User: The target is the protein component of ribonuclease P from Alcaligenaceae, and the binder is a nanobody. What is the site like?

Target sequence: MSGAKFPKSARLLRPNEFTQALRGKRIGRGAFFMLNRYIHYSAPDSSARLGLVIAKRHAPKAASRNAIKRVIRESFRVRRHELAPGDYVVRLHCKIPACSLTELKKITRQELDSLFDSAK

Starting nanobody: QLQLVETGGGLVKPGGSLRLSCVVSGFIFDFALTAWVRQAPGKELEWVSSIIQDADLIYYEDSVKGRFTISTDNAKNTLYLQMSSLKPEDTAVYYCARLEWEPPFWTYWGQGTQVTVSS

Structure prediction before any mutation:
């Protein structure tokens, strides 16, 4: 399994690219997270890129938002080369449960592993 | 129905400043991109600045970077564009736009506010 960092080239950085992915295809919805994808049919050599929307109103504590982001990025990183080339956006669509950071990371990992594995 | 109303345009000398406001009224979806878009006379629409309201992601067109600042006040359902160091080429009608990310993927436009930069 690759030990490489999550490279900048795998990150979705522009709002218009987020919009394109979010208006494209909803390819999965979990209890807390939604996954959308825009496929680059005209650029099949490109790799999968990831954008995250973890709104403060749904996760008020910075520690919670950072834990969520890290877990999602790791789940994506280990699967990145098996995913169709395209722009993937993960959005937290509702308030996180009142729980420990350990429980939050577990919930997040389980859901995102499932969402990304279904996207293959 | 959701409506966007721009205010704050006017006539200003080069080097001057203006603050545009866009008040969003009606039903507000939780998740959207909001933007300022301008059209100079005889030109196509140009996307000036965008913000994703639920994320810390802001975009500026290169020609306005460092001079314009986009922001929101969620308590007032208002999008702002603070413009400084204005140039004659900034002369345009400025529109507020809201691109929703839930089906049916509505895009809403305001009616625009005129900004004129001249001596």
């Amino acid at each position: 399994m690759s030990g490489a960092k999550f490279p900048k080239s795998a990150r979705l950085l522009r709002p218009n690219e987020f919009t394109q992915a979010l208006r494209g295809k909803r390819i999965g919805r979990g209890a807390f997270f939604m996954l959308n994808r825009y496929i680059h049919y005209s650029a099949p050599d490109s790799s999968a890129r990831l954008g995250l929307v973890i709104a403060k109103r749904h996760a008020p504590k910075a520690a919670s938002r950072n834990a969520i982001k890290r877990v999602i990025r790791e789940s994506f990183r280990v699967r990145r080369h098996e995913l169709a080339p395209g722009d993937y956006v993960v959005r937290l669509h509702c308030k996180i449960p009142a729980c420990s950071l350990t429980e939050l990371k577990k919930i997040t990992r389980q859901e995102l592993d499932s969402l990304f594995d279904s996207a293959k | 129905q959701l409506q966007l109303v721009e205010t704050g345009g006017g006539l200003v000398k080069p080097g001057g400043s203006l603050r545009l406001s866009c008040v969003v009224s009606g039903f507000i979806f939780d998740f959207a991109l909001t933007a300022w878009v301008r059209q100079a006379p005889g030109k196509e629409l140009e996307w000036v600045s965008s913000i994703i309201q639920d994320a810390d992601l802001i975009y500026y067109e290169d020609s306005v970077k460092g001079r314009f600042t986009i922001s929101t006040d969620n308590a007032k359902n208002t999008l702002y564009l603070q413009m400084s160091s204005l140039k004659p080429e900034d002369t345009a009608v400025y529109y507020c736009a809201r691109l929703e990310w839930e089906p049916p993927f509505w895009t809403y436009w305001g009616q625009g506010t005129q900004v004129t930069v001249s001596s």

Expert: It combines hydrophobic target residues, including Leu13, Pro15, Phe18 and Leu22, with basic ones such as Arg23, Arg57 and Arg91. Numbering is sequential along each chain, with no antibody scheme. All structures and binding outcomes here are computed, with no experiment behind them.

User: Binder Leu57, in CDR2, rests against target Leu13 and Phe18. Is the Leu57Ile variant predicted to bind worse?

Expert: No, about equally. Isoleucine keeps Phe18 but loses Leu13, and binder Leu99 leaves target Arg23. A similarly sized hydrophobic side chain seems to serve as well. The template, meaning the best design so far, stays unchanged.

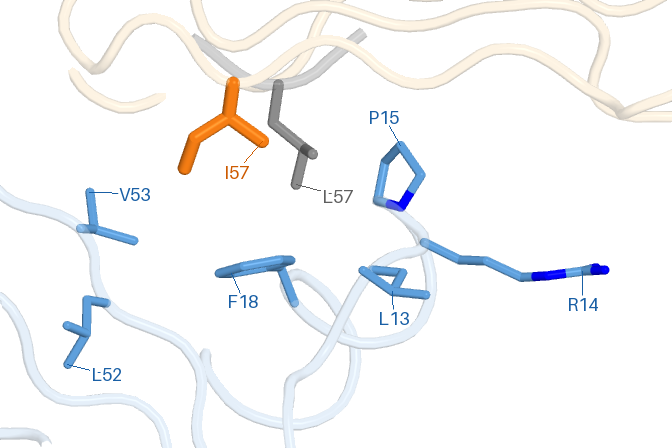
Leu57Ile, with the old side chain gray, the new one orange, and target Leu13, Arg14, Pro15, Phe18, Leu52 and Val53 blue. Dashes in these pictures mark polar contacts in a single prediction; the description keeps to bonds found in a majority of the models.

User: Binder Asp30, in CDR1, lies against target Arg57. Does Asp30Glu weaken the interaction?

Expert: No, the predicted interaction tightens, and Glu30 joins the template. It keeps the negative charge but only grazes Arg57, while binder Leu99 loses its packing with target Arg23. These contacts do not explain the gain.

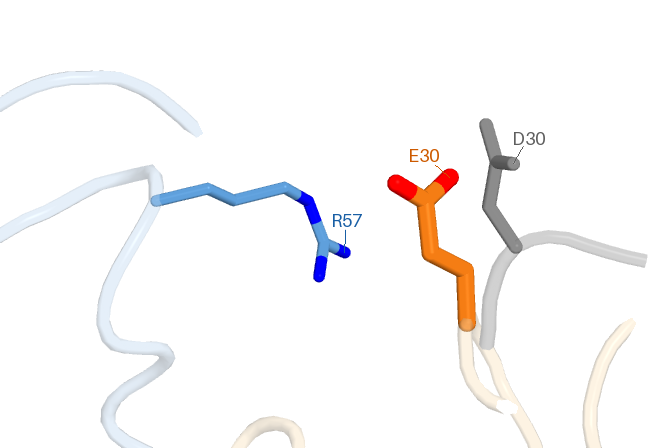
Asp30Glu beside target Arg57, with the old binder laid onto the new pose.

User: In CDR3, binder Leu99 touches target Thr19, and binder Thr107 hydrogen-bonds to target Arg23. True or false: Leu99Ala with Thr107Asp strengthens binding.

Expert: False; predicted binding gets far weaker, and the template stands. The nanobody cannot be placed reliably. Losing leucine's bulk may matter, but this trial cannot separate the two mutations.

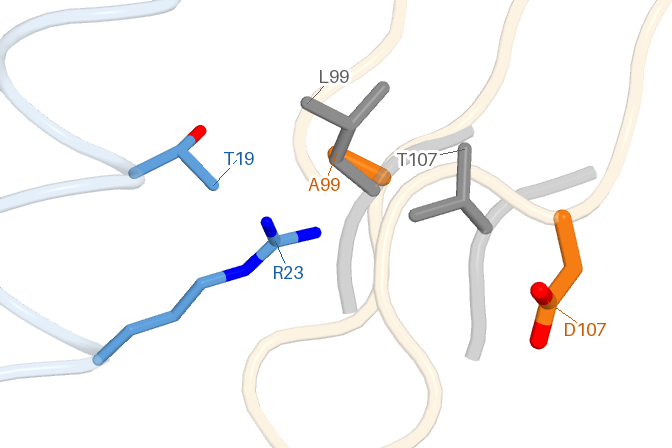
Leu99Ala and Thr107Asp with target Thr19 and Arg23.

User: Binder Phe105, in CDR3, leans on target Arg23 and hydrogen-bonds to it through the backbone. Does Phe105Pro push affinity up or down?

Expert: Far down, by prediction, so Phe105 stays. No dependable binding arrangement emerges. Proline removes the aromatic ring and constrains the backbone, either of which could spoil the hold on Arg23.

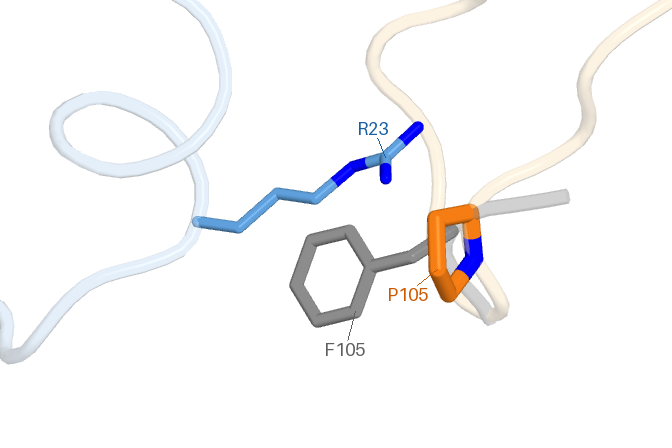
Phe105Pro with target Arg23.

User: Binder Phe31, in CDR1, sits against target Arg57. Weaker or stronger: the binder with Phe31Gln?

Expert: Stronger in the prediction, so Gln31 is carried forward. It just brushes target Arg57 and Arg91. A polar side chain may be comfortable among these charges, but such faint contacts leave the cause unclear.

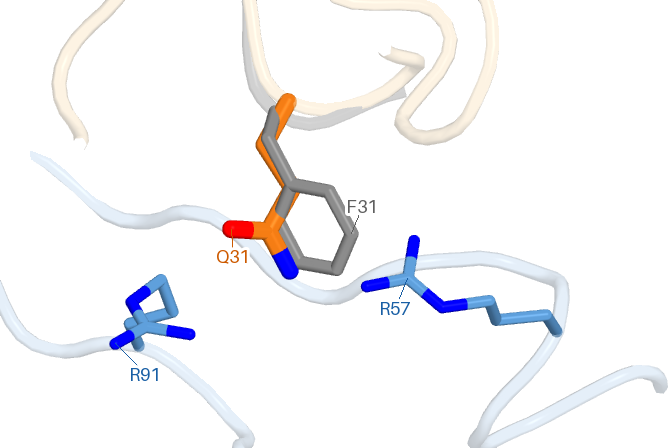
Phe31Gln with target Arg57 and Arg91.

User: Binder Leu99 still contacts target Thr19. Is the Leu99Glu variant going to bind worse?

Expert: Yes, it is predicted to be far worse, and the template keeps leucine. The variant's placement is uncertain. Although the site is basic, this position probably needs hydrophobic bulk, perhaps to support CDR3.

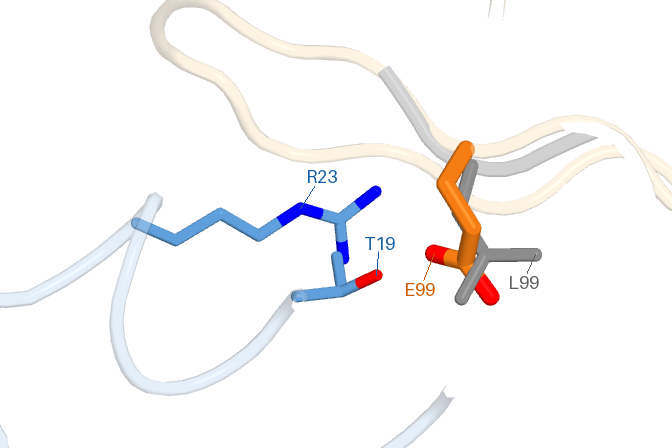
Leu99Glu near target Thr19 and Arg23, with the variant laid onto the earlier design's pose.

User: Binder Thr107 has its hydrogen bond to target Arg23. Does Thr107Asp alone weaken the interaction?

Expert: No, the modelled interaction tightens, and Asp107 enters the template. It forms a salt bridge with Arg23, and that charge pairing is the likely benefit. Elsewhere, binder Gln31, Asp54 and Ala55 gain packing against target Arg57, Lys56 and Val53 respectively, while binder Leu33, Trp47 and Ser50 leave target Pro15. The result also casts suspicion on Leu99Ala in the earlier pair, though the template has changed since.

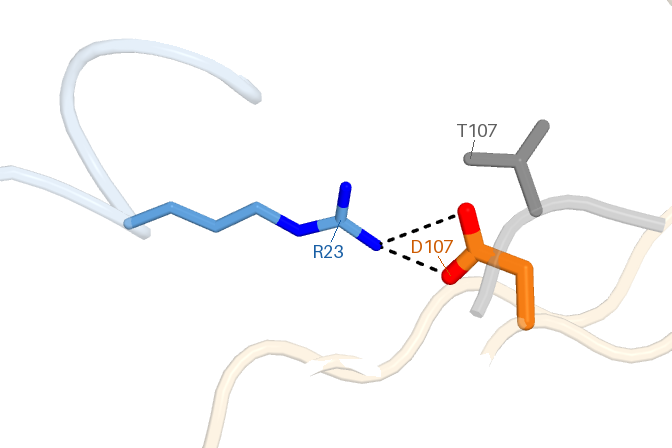
Thr107Asp with target Arg23.

User: Binder Leu99 now only skims target Thr19 and Arg23, while its neighbour Glu100 makes a backbone hydrogen bond to that arginine. True or false: Leu99Ala with Glu100Tyr strengthens binding.

Expert: False; computed binding gets far weaker, and neither mutation is kept. There is no trustworthy pose to inspect. Every variant replacing Leu99 has fared this way, which suggests a role in shaping the loop, but Glu100Tyr may contribute too.

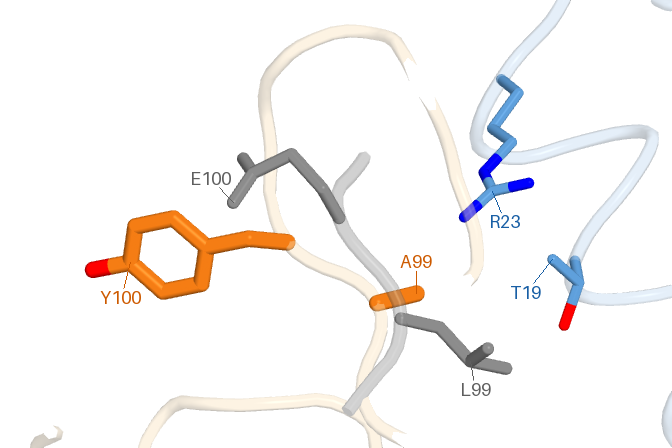
Leu99Ala and Glu100Tyr near target Thr19 and Arg23, with the variant laid onto the earlier design's pose.

User: Binder Leu57 currently touches target Phe18 and Val53. Does Leu57Val move affinity up or down?

Expert: Down, the prediction says, so Leu57 remains. Valine holds Phe18 but misses Val53, probably because it is shorter than leucine or isoleucine. The binder regains packing around target Pro15, yet its Asp54 leaves target Lys56, its Tyr59 leaves Phe18, and its Asp62 loses a salt bridge to target Arg14.

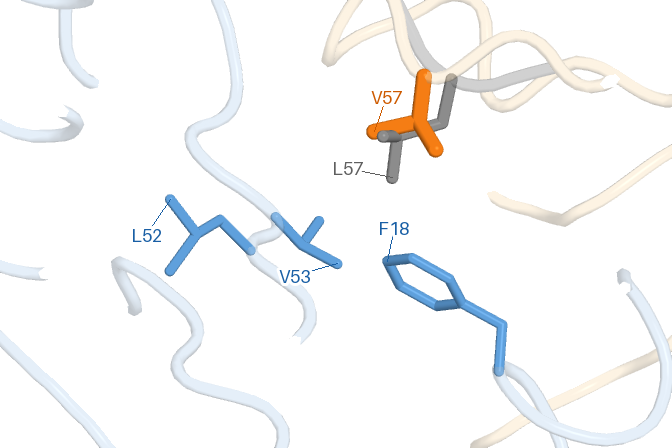
Leu57Val with target Phe18, Leu52 and Val53.

User: Binder Gln53, in CDR2, has only a glancing contact with target Lys56. Weaker or stronger with Gln53Gly?

Expert: Weaker, as modelled, and the template is unchanged. Glycine also hardly reaches Lys56. Binder Asp56 replaces Asp54 against that lysine, and binder Ala55 loses target Val53. Glycine's flexibility may unsettle the neighbouring loop residues.

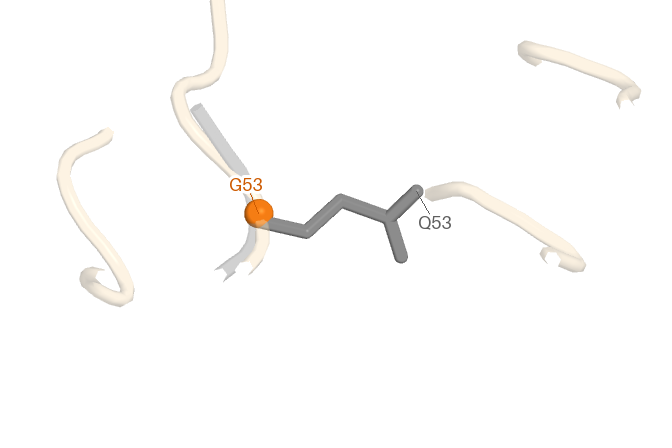
Gln53Gly, with no target residue close enough to be drawn.

User: Binder Asp107 forms a salt bridge with target Arg23. Is the Asp107Tyr variant going to bind worse?

Expert: Yes, worse by prediction, so aspartate stays. Tyrosine instead rests on target Thr19 and hydrogen-bonds to it, and the nanobody sits differently. Those contacts apparently cannot make up for the lost charge pair.

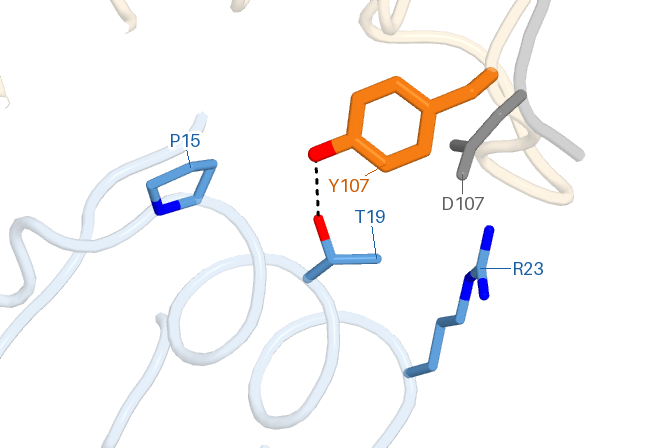
Asp107Tyr with target Pro15, Thr19 and Arg23, the old binder laid onto the new pose.

User: Binder Ile52, in CDR2, meets target Phe18. Does Ile52Phe weaken the interaction?

Expert: Yes, it weakens the predicted interaction and is dropped. The ring reaches target Phe18, Leu22 and Val53, and binder Leu99 settles against target Thr19. However, binder Asp54 trades its packing against target Lys56 and Arg57 for target Ala55, and binder Leu57 loses Val53. The larger side chain seems to gain contacts at its neighbours' expense.

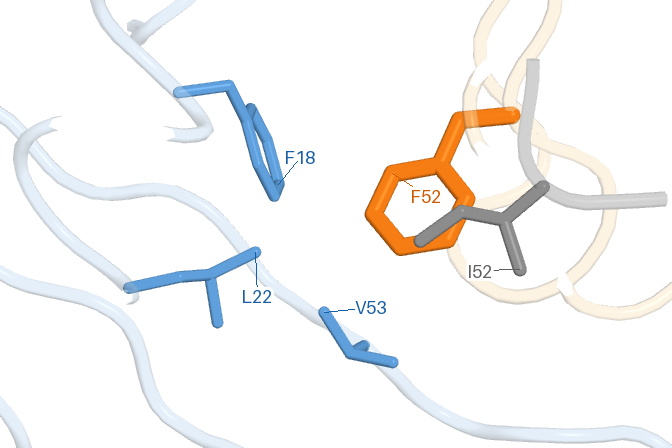
Ile52Phe with target Phe18, Leu22 and Val53.

User: Binder Leu57 contacts target Phe18 and Val53, and Glu102 in CDR3 makes a salt bridge with target Arg91. True or false: Leu57Met with Glu102Ser strengthens binding.

Expert: False; binding is expected to weaken, so the template stands. Methionine touches target Phe18 and Leu52, while serine finds no lasting partner. Binder Asp54 gains contact with target Ala55 and a hydrogen bond to the backbone of target Lys56. The missing salt bridge is a plausible cause, but neither mutation is tested alone.

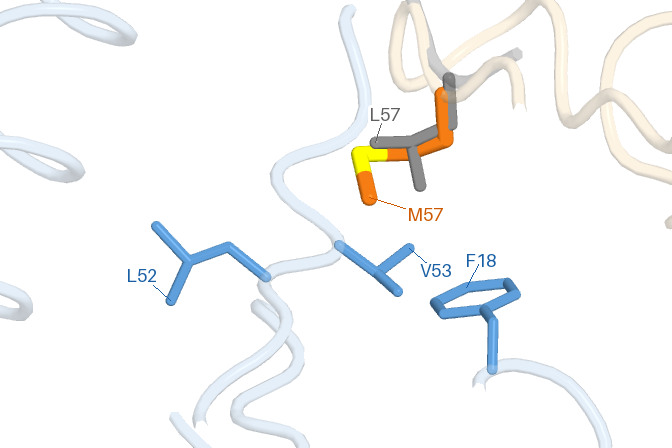
Leu57Met with target Phe18, Leu52 and Val53.

User: Given that bridge from binder Glu102 to target Arg91, does Glu102Asp push affinity up or down?

Expert: Predicted affinity goes down, and Glu102 is retained. Aspartate keeps the bridge and packing around target Pro15 returns, but binder Asp54, Leu57 and Tyr59 lose their packing with target Lys56, Val53 and Phe18 respectively. Reaching Arg91 with a shorter side chain may shift the rest of the interface.

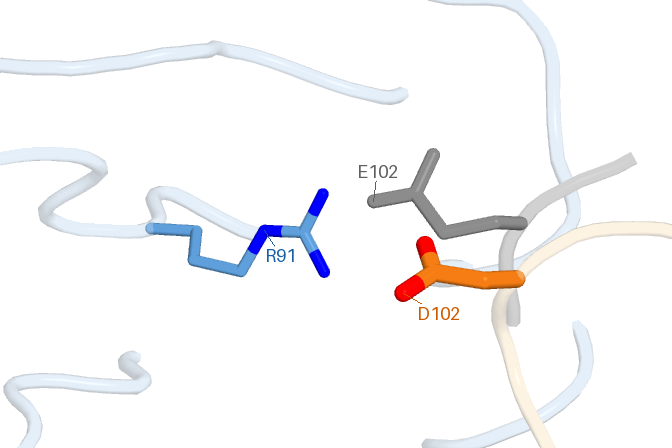
Glu102Asp with target Arg91.

User: Binder Tyr59, in CDR2, spreads across target Leu12, Leu13, Arg14, Pro15 and Phe18. Weaker or stronger with Tyr59Trp?

Expert: Far weaker in the prediction, so it is not adopted. Tryptophan keeps only Pro15 and Phe18. Binder Ile52 loses Phe18, binder Asp62 loses its bridge to Arg14, and framework Trp47 moves from target Asn16 to Pro15, although binder Asp56 gains target Lys56. The rigid double ring is probably too bulky here.

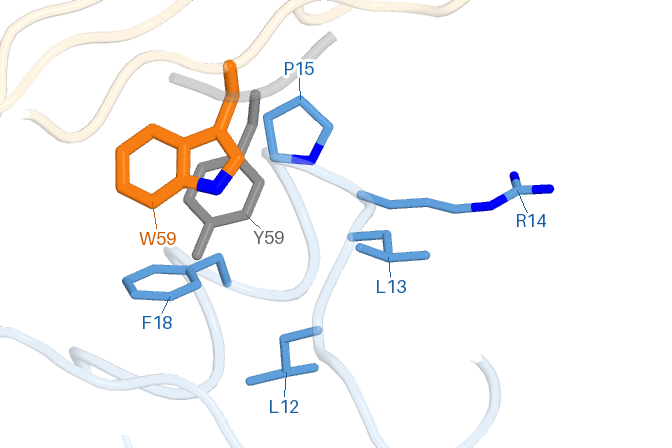
Tyr59Trp with target Leu12, Leu13, Arg14, Pro15 and Phe18.

User: Binder Gln31 lies against target Arg57, and binder Tyr59 covers that same patch from Leu12 to Phe18. Is the variant with Gln31Phe and Tyr59Met going to bind worse?

Expert: No, it is predicted to bind better and becomes the template. The restored Phe31 rests on Arg57, and Met59 fits against target Leu13, Pro15 and Phe18. Binder Ile52 loses Phe18, and binder Leu57 loses target Val53. Flexible methionine may suit this patch, and phenylalanine earlier fared worse than glutamine at position 31, but neither mutation can be credited separately.

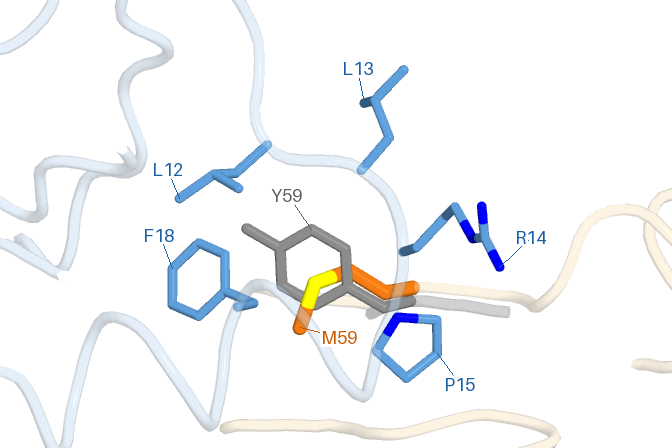
Tyr59Met with target Leu12, Leu13, Arg14, Pro15 and Phe18.

User: Which design is best overall?

Expert: The current template, which differs from the start by Asp30Glu, Tyr59Met and Thr107Asp. It is predicted to bind far better than the start, and its interface is modelled with confidence.

Final nanobody: QLQLVETGGGLVKPGGSLRLSCVVSGFIFEFALTAWVRQAPGKELEWVSSIIQDADLIMYEDSVKGRFTISTDNAKNTLYLQMSSLKPEDTAVYYCARLEWEPPFWDYWGQGTQVTVSS

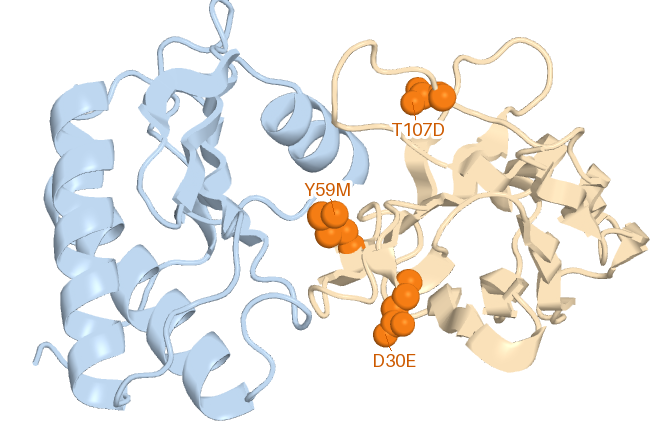
The whole final complex, with the target pale blue, the binder pale orange and the side chains that differ from the start as orange spheres.

User: What does this target want from a binder?

Expert: The predictions favor acidic side chains facing its basic residues. In the best design, binder Asp107 pairs with target Arg23, Glu102 with target Arg91, Asp54 with target Arg57, Asp56 with target Lys56 and Arg65, and framework Glu61 with target Arg14. Length counts too: glutamate outranks aspartate at binder positions 102 and 30, though the latter preference is unexplained.

They also favor moderately sized hydrophobic side chains over target Phe18, supplied by binder Leu57 and Met59. Binder Trp101 covers target Leu22, and binder Phe105 lies against target Arg23. Binder Leu99 appears worth keeping despite little direct contact, while position 31 accommodates glutamine or phenylalanine.

The predictions argue against bulkier aromatics at binder positions 52 and 59, shortening Leu57 to valine, glycine at 53, proline at 105 and tyrosine at 107. They also disfavor glutamate at 99, so even on this basic surface, an acid seems to help only where it suits the local structure.